Designing a minibinder for a Microbacteriaceae tail assembly chaperone

The target is a tail assembly chaperone from Microbacteriaceae, or possibly one domain of it: MATRATKPAPAFTDADFDNWTEDDEDKAIAALAPDVKHIIVEKKFVGRFEDGVIVQLPLNITLDDLDALSESTENPVEQVKSMLRTIGGEDAVREFSAHNFTETLAMTTRFFDVFQRVAGAKLPES

The starting binder has 66 residues: MSLSEEEKRRALLRLISKMRKKLSELQAKVIANDGDDDDEEEEEYAEYFFSLFRDFFREMREILRQ

Predicted starting complex, target first:
């Protein structure tokens, strides 16, 4: 077996530091943001986490849906799971719970951006 | 006091806008901290996120019931 020496860890050069710009920093920080994406199909928000897992949430939430939510005094995490279960089913609970906080936050932010645009589109013209 | 349908819609849009702003601010803090190994700080952000989520739907229900 021809075994190569283990590759050394990348070494940093003076040029790496001296040539670093504010634009490089901005791009590097932006790349740390979770790479979640979404599409809209019919009346559903369809989100994709970085690992390719799909979550589907309705964009048409009704008062009946909200009235079905538990008013339990359970801990806040269980209340949020109950809300997700009501609007997106057990799949939504599982897929959100399986991902780290930064991805979950990014997905939720995208959902509410779309949700606001849908709700705004239904307002009467002034 | 009850609200008209238009008043409910306006209140809901204000609520959603407030939620979006808070989520965007939280996301920016989480990214800027890049707390690679700071699990305690991430837990605090997560608790705040859960409270925002819970409060949003509670408030939405209260608006729509008006």
């Amino acid at each position: 077996m021809a075994t190569r020496a283990t590759k050394p860890a990348p070494a940093f050069t003076d040029a790496d530091f001296d040539n670093w710009t504010e634009d490089d920093e901005d791009k590097a920080i932006a790349a740390l943001a979770p790479d979640v994406k979404h599409i809209i199909v019919e009346k559903k928000f369809v989100g994709r986490f970085e690992d390719g897992v799909i979550v589907q949430l309705p964009l048409n939430i009704t008062l009946d849906d909200l009235d079905a939510l538990s008013e339990s005094t359970e801990n806040p995490v269980e209340q949020v799971k109950s809300m997700l279960r009501t609007i997106g089913g057990e799949d939504a609970v599982r897929e959100f719970s399986a991902h780290n906080f930064t991805e979950t936050l990014a997905m939720t932010t995208r959902f509410f951006d779309v949700f606001q645009r849908v709700a705004g589109a239904k307002l009467p013209e002034s | 006091m009850s609200l008209s349908e238009e008043e409910k819609r306006r209140a809901l849009l204000r609520l959603i806008s407030k939620m979006r702003k808070k989520l965007s601010e939280l996301q920016a803090k989480v990214i800027a901290n890049d707390g690679d190994d700071d699990d305690e700080e991430e837990e605090e952000y997560a608790e705040y996120f859960f409270s925002l989520f819970r409060d949003f739907f509670r408030e939405m229900r209260e608006i729509l019931r008006q």

The binder lays two helices across a largely helical, hydrophobic site. The first runs from target residues P124 and L123 past F112 to F101, and the second returns past V80 and M83 to L63. Throughout, names like F112 denote target residues, while binder residues go by position.

Every structure and binding effect described here is computed, not measured. Each design is made from and compared with the reference, the best design so far.

1. The R at position 9 rests against L123 and P124. What follows from changing R to K there? The design ranks about level with the reference, which stays. The lysine only grazes A119, so the arginine's contacts seem to count for little.

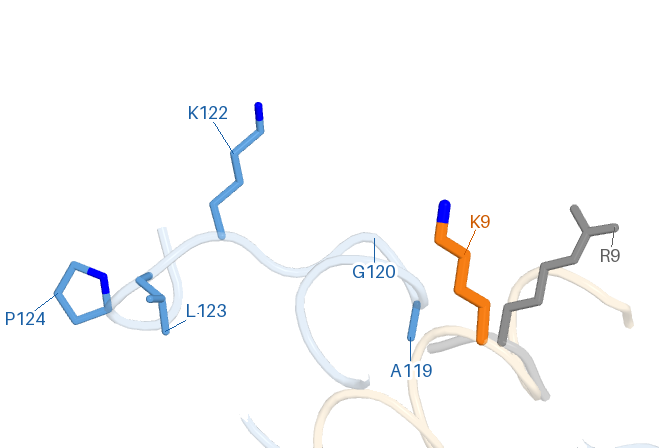
R to K at position 9, with the old side chain gray, the new one orange, and target residues including A119, L123 and P124 blue. These views use one predicted model apiece and draw its polar contacts as dashes; the text counts only contacts that most of the models share.

2. The Y at position 45 touches F101. How does Y to S fare? Predicted binding is essentially unchanged, and the tyrosine stays. Serine still reaches F101, suggesting that a ring is not needed here.

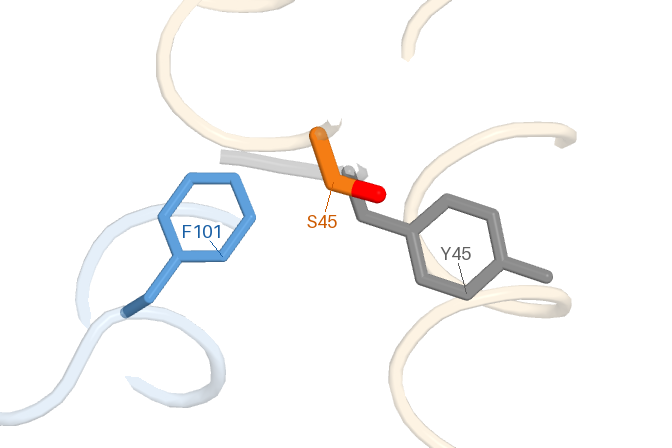
Y to S at position 45, beside target F101.

3. Position 46 meets F101, while position 57 contacts I61, L66, L69, M83 and F112. What happens with A to I at position 46 and F to I at position 57? The design ranks higher and becomes the reference. Position 46 keeps F101, position 57 now lies against Q79, and position 61 gains a hydrogen bond to the S70 backbone. Redistributing bulk may seat the second helix better, though neither substitution can be credited alone.

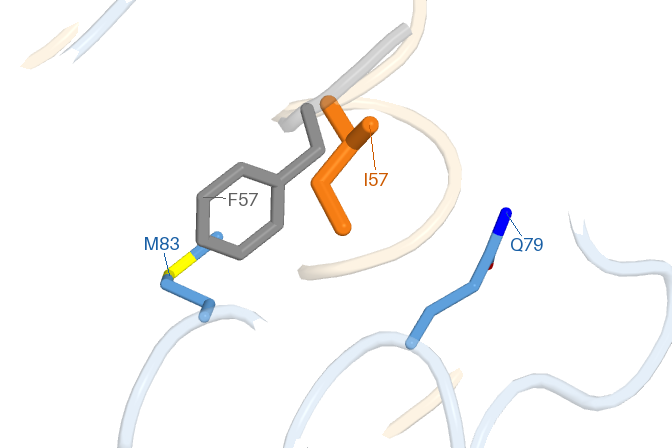
F to I at position 57 near target Q79 and M83, with the old binder overlaid on the new pose.

4. The L at position 13 touches A119 and L123. What does L to Y do? This design is predicted to bind much more tightly, and the tyrosine is carried forward. It keeps both contacts and adds Q116 and G120. Its broad ring probably covers the shallow surface left by the target's small alanine and glycine better than leucine does.

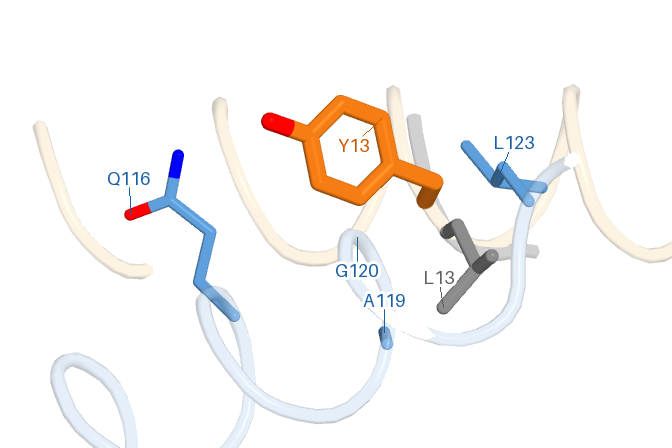
L to Y at position 13, with target Q116, A119, G120 and L123.

5. Position 49 sits against F101, L105 and T108, and position 50 against P76, V77 and V80. How do F to I at position 49 and F to L at position 50 compare? The pair scores far below the reference and is dropped. The binder cannot be placed reliably, perhaps because smaller side chains underfill the space of one or both rings.

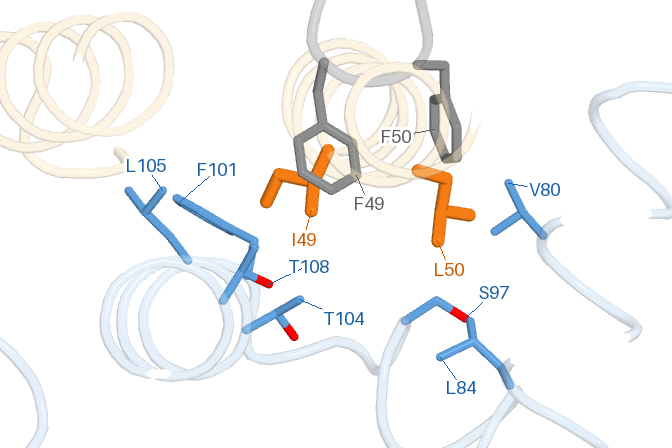
F to I at position 49 and F to L at position 50, near target V80, F101, L105 and T108.

6. Position 23 contacts T108 and F112, and position 30 contacts L105. What comes of L to I at position 23 with V to I at position 30? The design ranks far lower, so the reference stands. No dependable binding arrangement emerges. Both positions remain hydrophobic, which points to side-chain shape or size as the likely trouble.

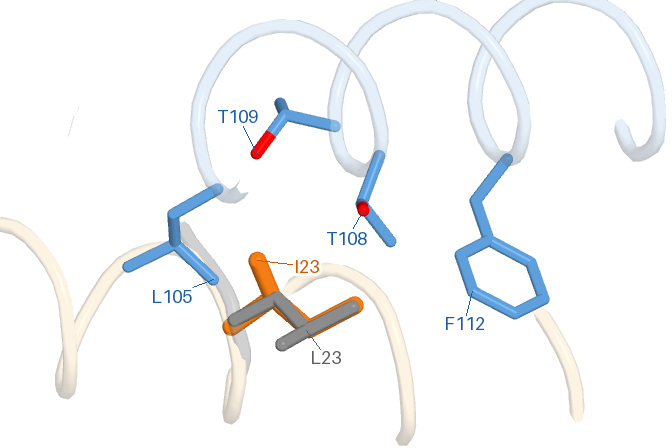
L to I at position 23, with target L105, T108, T109 and F112.

7. Position 16 lies on F115 and Q116, and position 64 on L63 and L66. What is the effect of I to T at position 16 and L to Y at position 64? Predicted binding is much weaker, and neither is kept. The tyrosine retains both neighbours, but the threonine loses F115. Lost hydrophobic contact is a plausible cause, although the tyrosine's bulk may contribute.

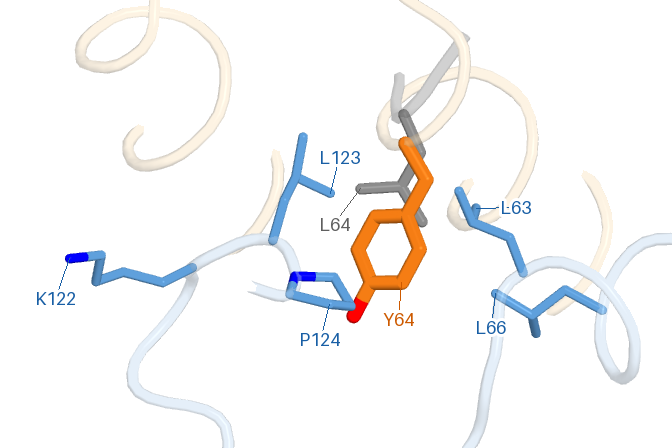
L to Y at position 64 near target L63, L66 and L123, with the old binder overlaid on the new pose.

8. The F at position 53 nestles among V80, M83, T108 and F112. Where does F to Y rank? It falls far below the reference and is discarded. The tyrosine keeps all but T108, and position 61 gains a salt bridge to D67. The added hydroxyl is probably costly to accommodate in such close, mostly nonpolar surroundings.

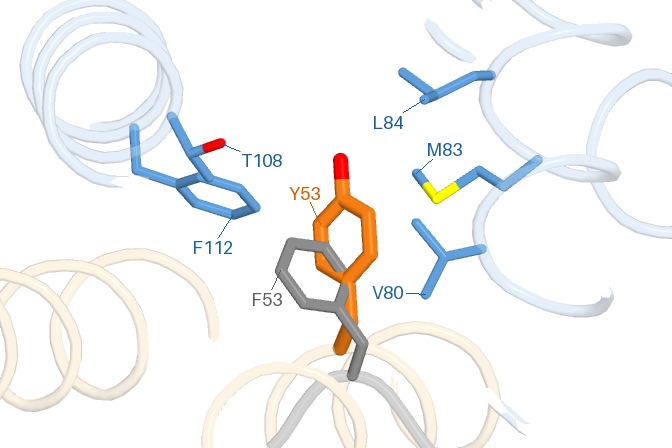
F to Y at position 53, among target V80, M83, T108 and F112.

9. Position 23 touches T108 and F112, and position 64 touches L63 and L66. What about L to F at position 23 with L to I at position 64? The design ranks lower, and both leucines stay. The phenylalanine keeps the same partners, while the isoleucine loses L66. Either that loss or a poorer fit of the ring could be responsible.

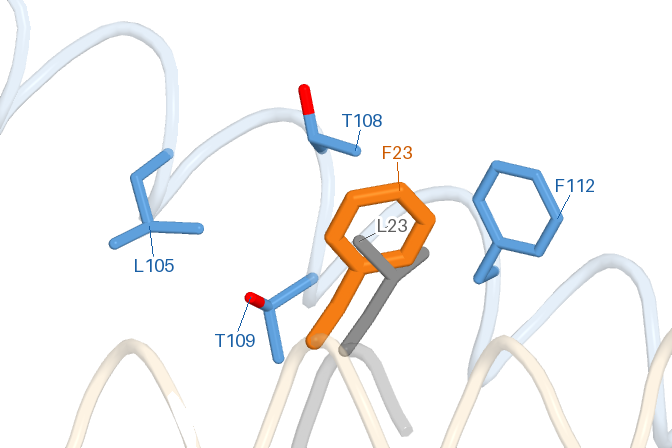
L to F at position 23, with target L105, T108, T109 and F112.

10. Position 5 has no consistent target partner, while position 56 meets M83 and F112. How do E to D at position 5 and F to K at position 56 fare? The design is predicted to bind much more weakly and is set aside. Its placement is uncertain, but putting a charge against hydrophobic residues seems the likelier cause.

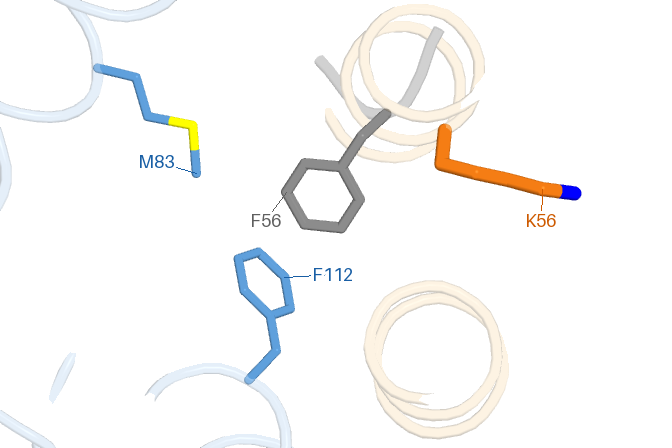
F to K at position 56 near target M83 and F112, with the variant overlaid on the reference pose.

11. Position 6 touches P124, and position 61 forms a salt bridge with E71. What follows from E to Q at position 6 and R to L at position 61? The pair ranks far lower and is not adopted. There is no trustworthy complex to inspect. Leucine cannot pair with nearby acidic residues, which may matter, but its effect is not isolated.

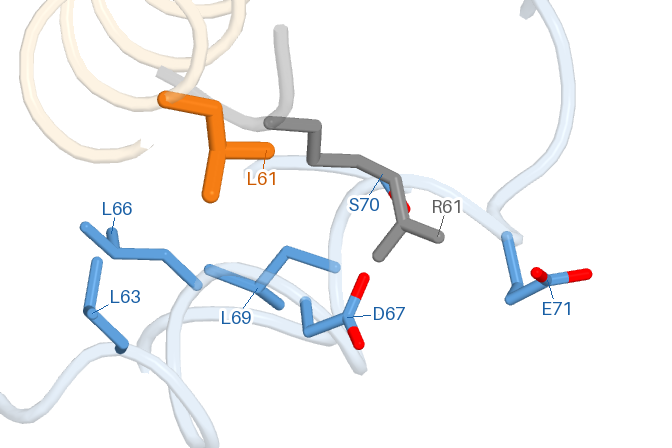
R to L at position 61, near target L66, D67, S70 and E71.

12. Positions 19 and 56 both contact F112, and position 56 also meets M83. What do M to W at position 19 and F to V at position 56 do? They score far below the reference, which is retained. The binder's position is unresolved. Tryptophan may crowd F112, valine may leave a gap, or both.

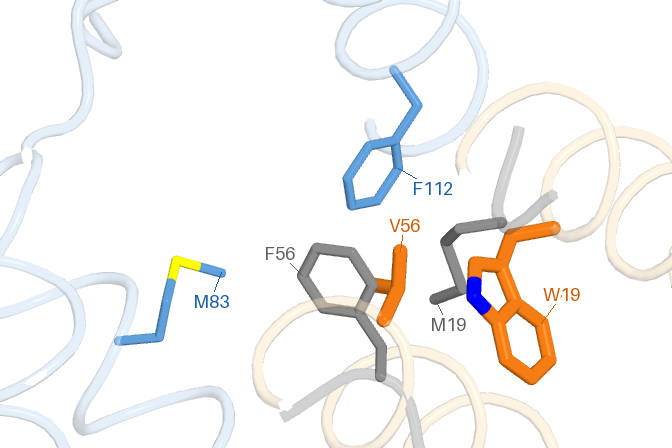
M to W at position 19 and F to V at position 56, with target M83 and F112.

13. Position 16 rests on F115 and Q116, and position 56 on M83 and F112. What happens with I to D at position 16 and F to K at position 56? Much weaker binding is predicted, and both are dropped. New contacts cannot be assigned, but each substitution puts a charge beside a target phenylalanine, where shedding water is probably costly.

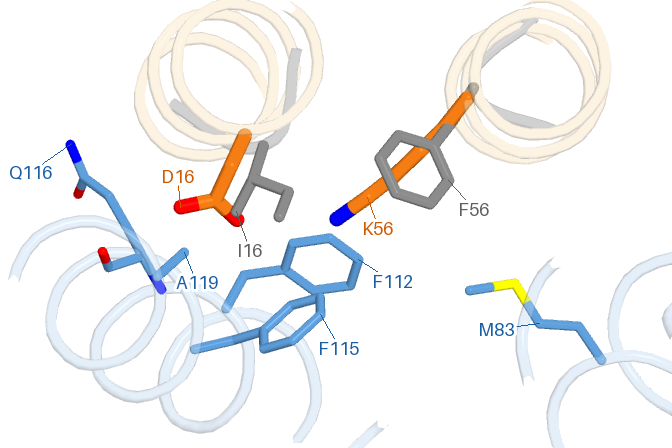
I to D at position 16 and F to K at position 56 near target M83, F112 and F115, overlaid on the reference pose.

14. The E at position 6 touches P124. How does E to M compare? It ranks about the same, leaving the reference in place. Methionine also touches P124, so this peripheral contact apparently does not depend on charge.

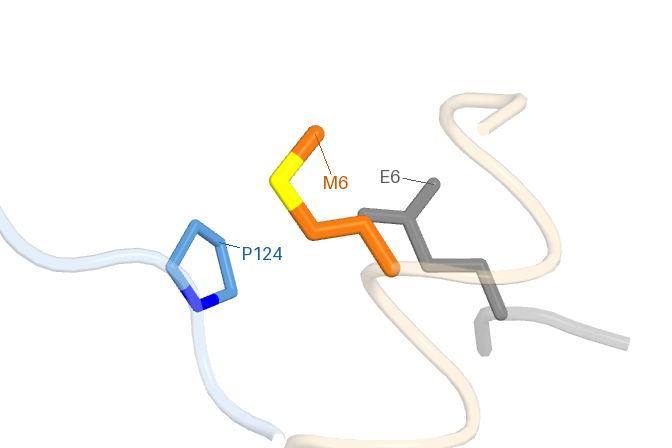
E to M at position 6, beside target P124.

15. Position 10 hydrogen-bonds to the P124 backbone, and position 49 contacts F101, L105 and T108. What comes of R to Q at position 10 and F to Q at position 49? The design ranks far lower and is discarded. No reliable complex is found. As in design 5, losing the ring at position 49 is a suspect, though a second substitution again clouds the inference.

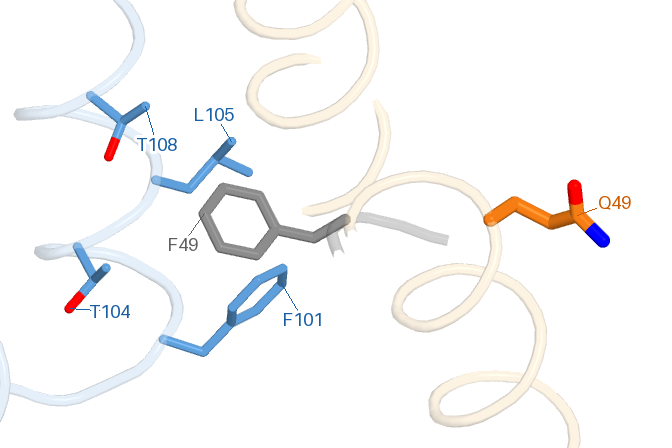
F to Q at position 49 near target F101, T104, L105 and T108, overlaid on the reference pose.

16. Position 16 meets F115 and Q116, and position 64 meets L63 and L66. What is the effect of I to R at position 16 with L to V at position 64? The design is predicted to bind much more weakly, so the reference holds. How it would sit is unclear. Together with designs 7 and 13, it suggests that position 16 needs a nonpolar side chain.

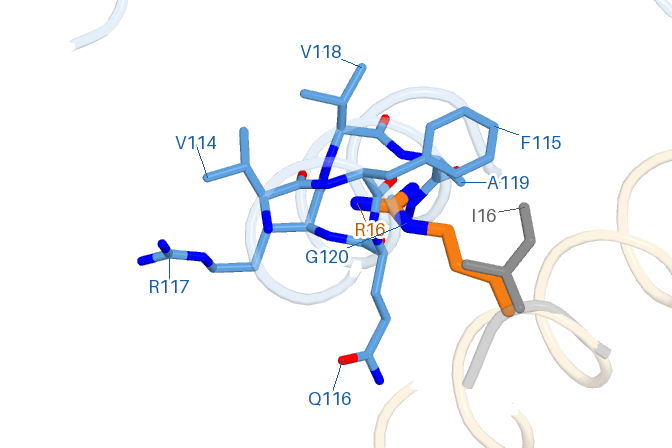
I to R at position 16 near target F115, Q116 and A119, overlaid on the reference pose.

17. Position 53 contacts V80, M83, T108 and F112, while position 54 just brushes P76 and Q79. How do F to L at position 53 and R to D at position 54 fare? The design scores above the reference and replaces it. The leucine keeps V80 and F112, and the aspartate settles against P76 and Q79. Smaller side chains may let the helix fit more closely while position 53 stays nonpolar, but their contributions cannot be separated.

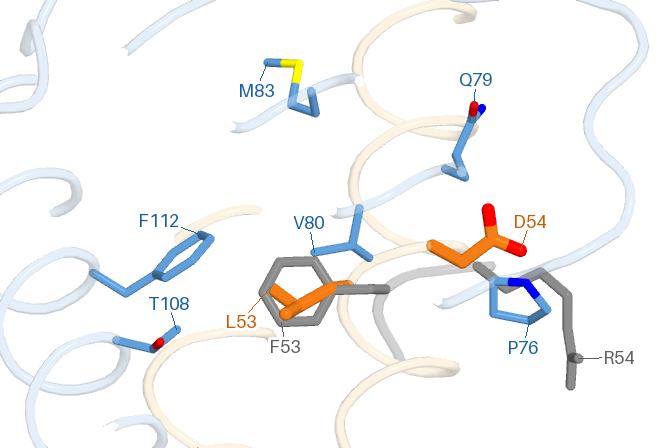
F to L at position 53 and R to D at position 54, near target P76, Q79, V80 and F112.

Design 17 is the best overall and ranks far above the start. It carries L to Y at position 13, A to I at position 46, F to L at position 53, R to D at position 54 and F to I at position 57.

Its sequence is: MSLSEEEKRRALYRLISKMRKKLSELQAKVIANDGDDDDEEEEEYIEYFFSLLDDFIREMREILRQ

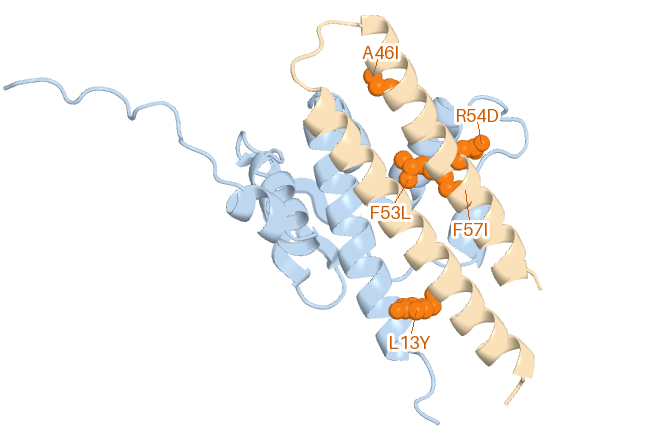
The final complex, with the target pale blue, the binder pale orange, and side chains that differ from the start as orange spheres.

The predictions favor a closely fitted hydrophobic face. The clearest single gain is Y at position 13, over A119 and G120. Paired substitutions suggest keeping I at position 16 against F115, F at position 49 against F101 and L105, and L at position 23 and F at position 56 around F112. Isoleucines at positions 46 and 57 are favored together, as are L at position 53 and D at position 54. At the polar rim, the best design keeps arginines at positions 20 and 61, which meet D113 and the L66 backbone respectively.

Positions 6, 9 and 45 tolerate the single substitutions tried. The predictions disfavor tyrosine at position 53 and, less certainly, polar or charged side chains at positions 16, 49 and 56. Hydrophobicity alone is not enough, since several nonpolar swaps also rank far lower.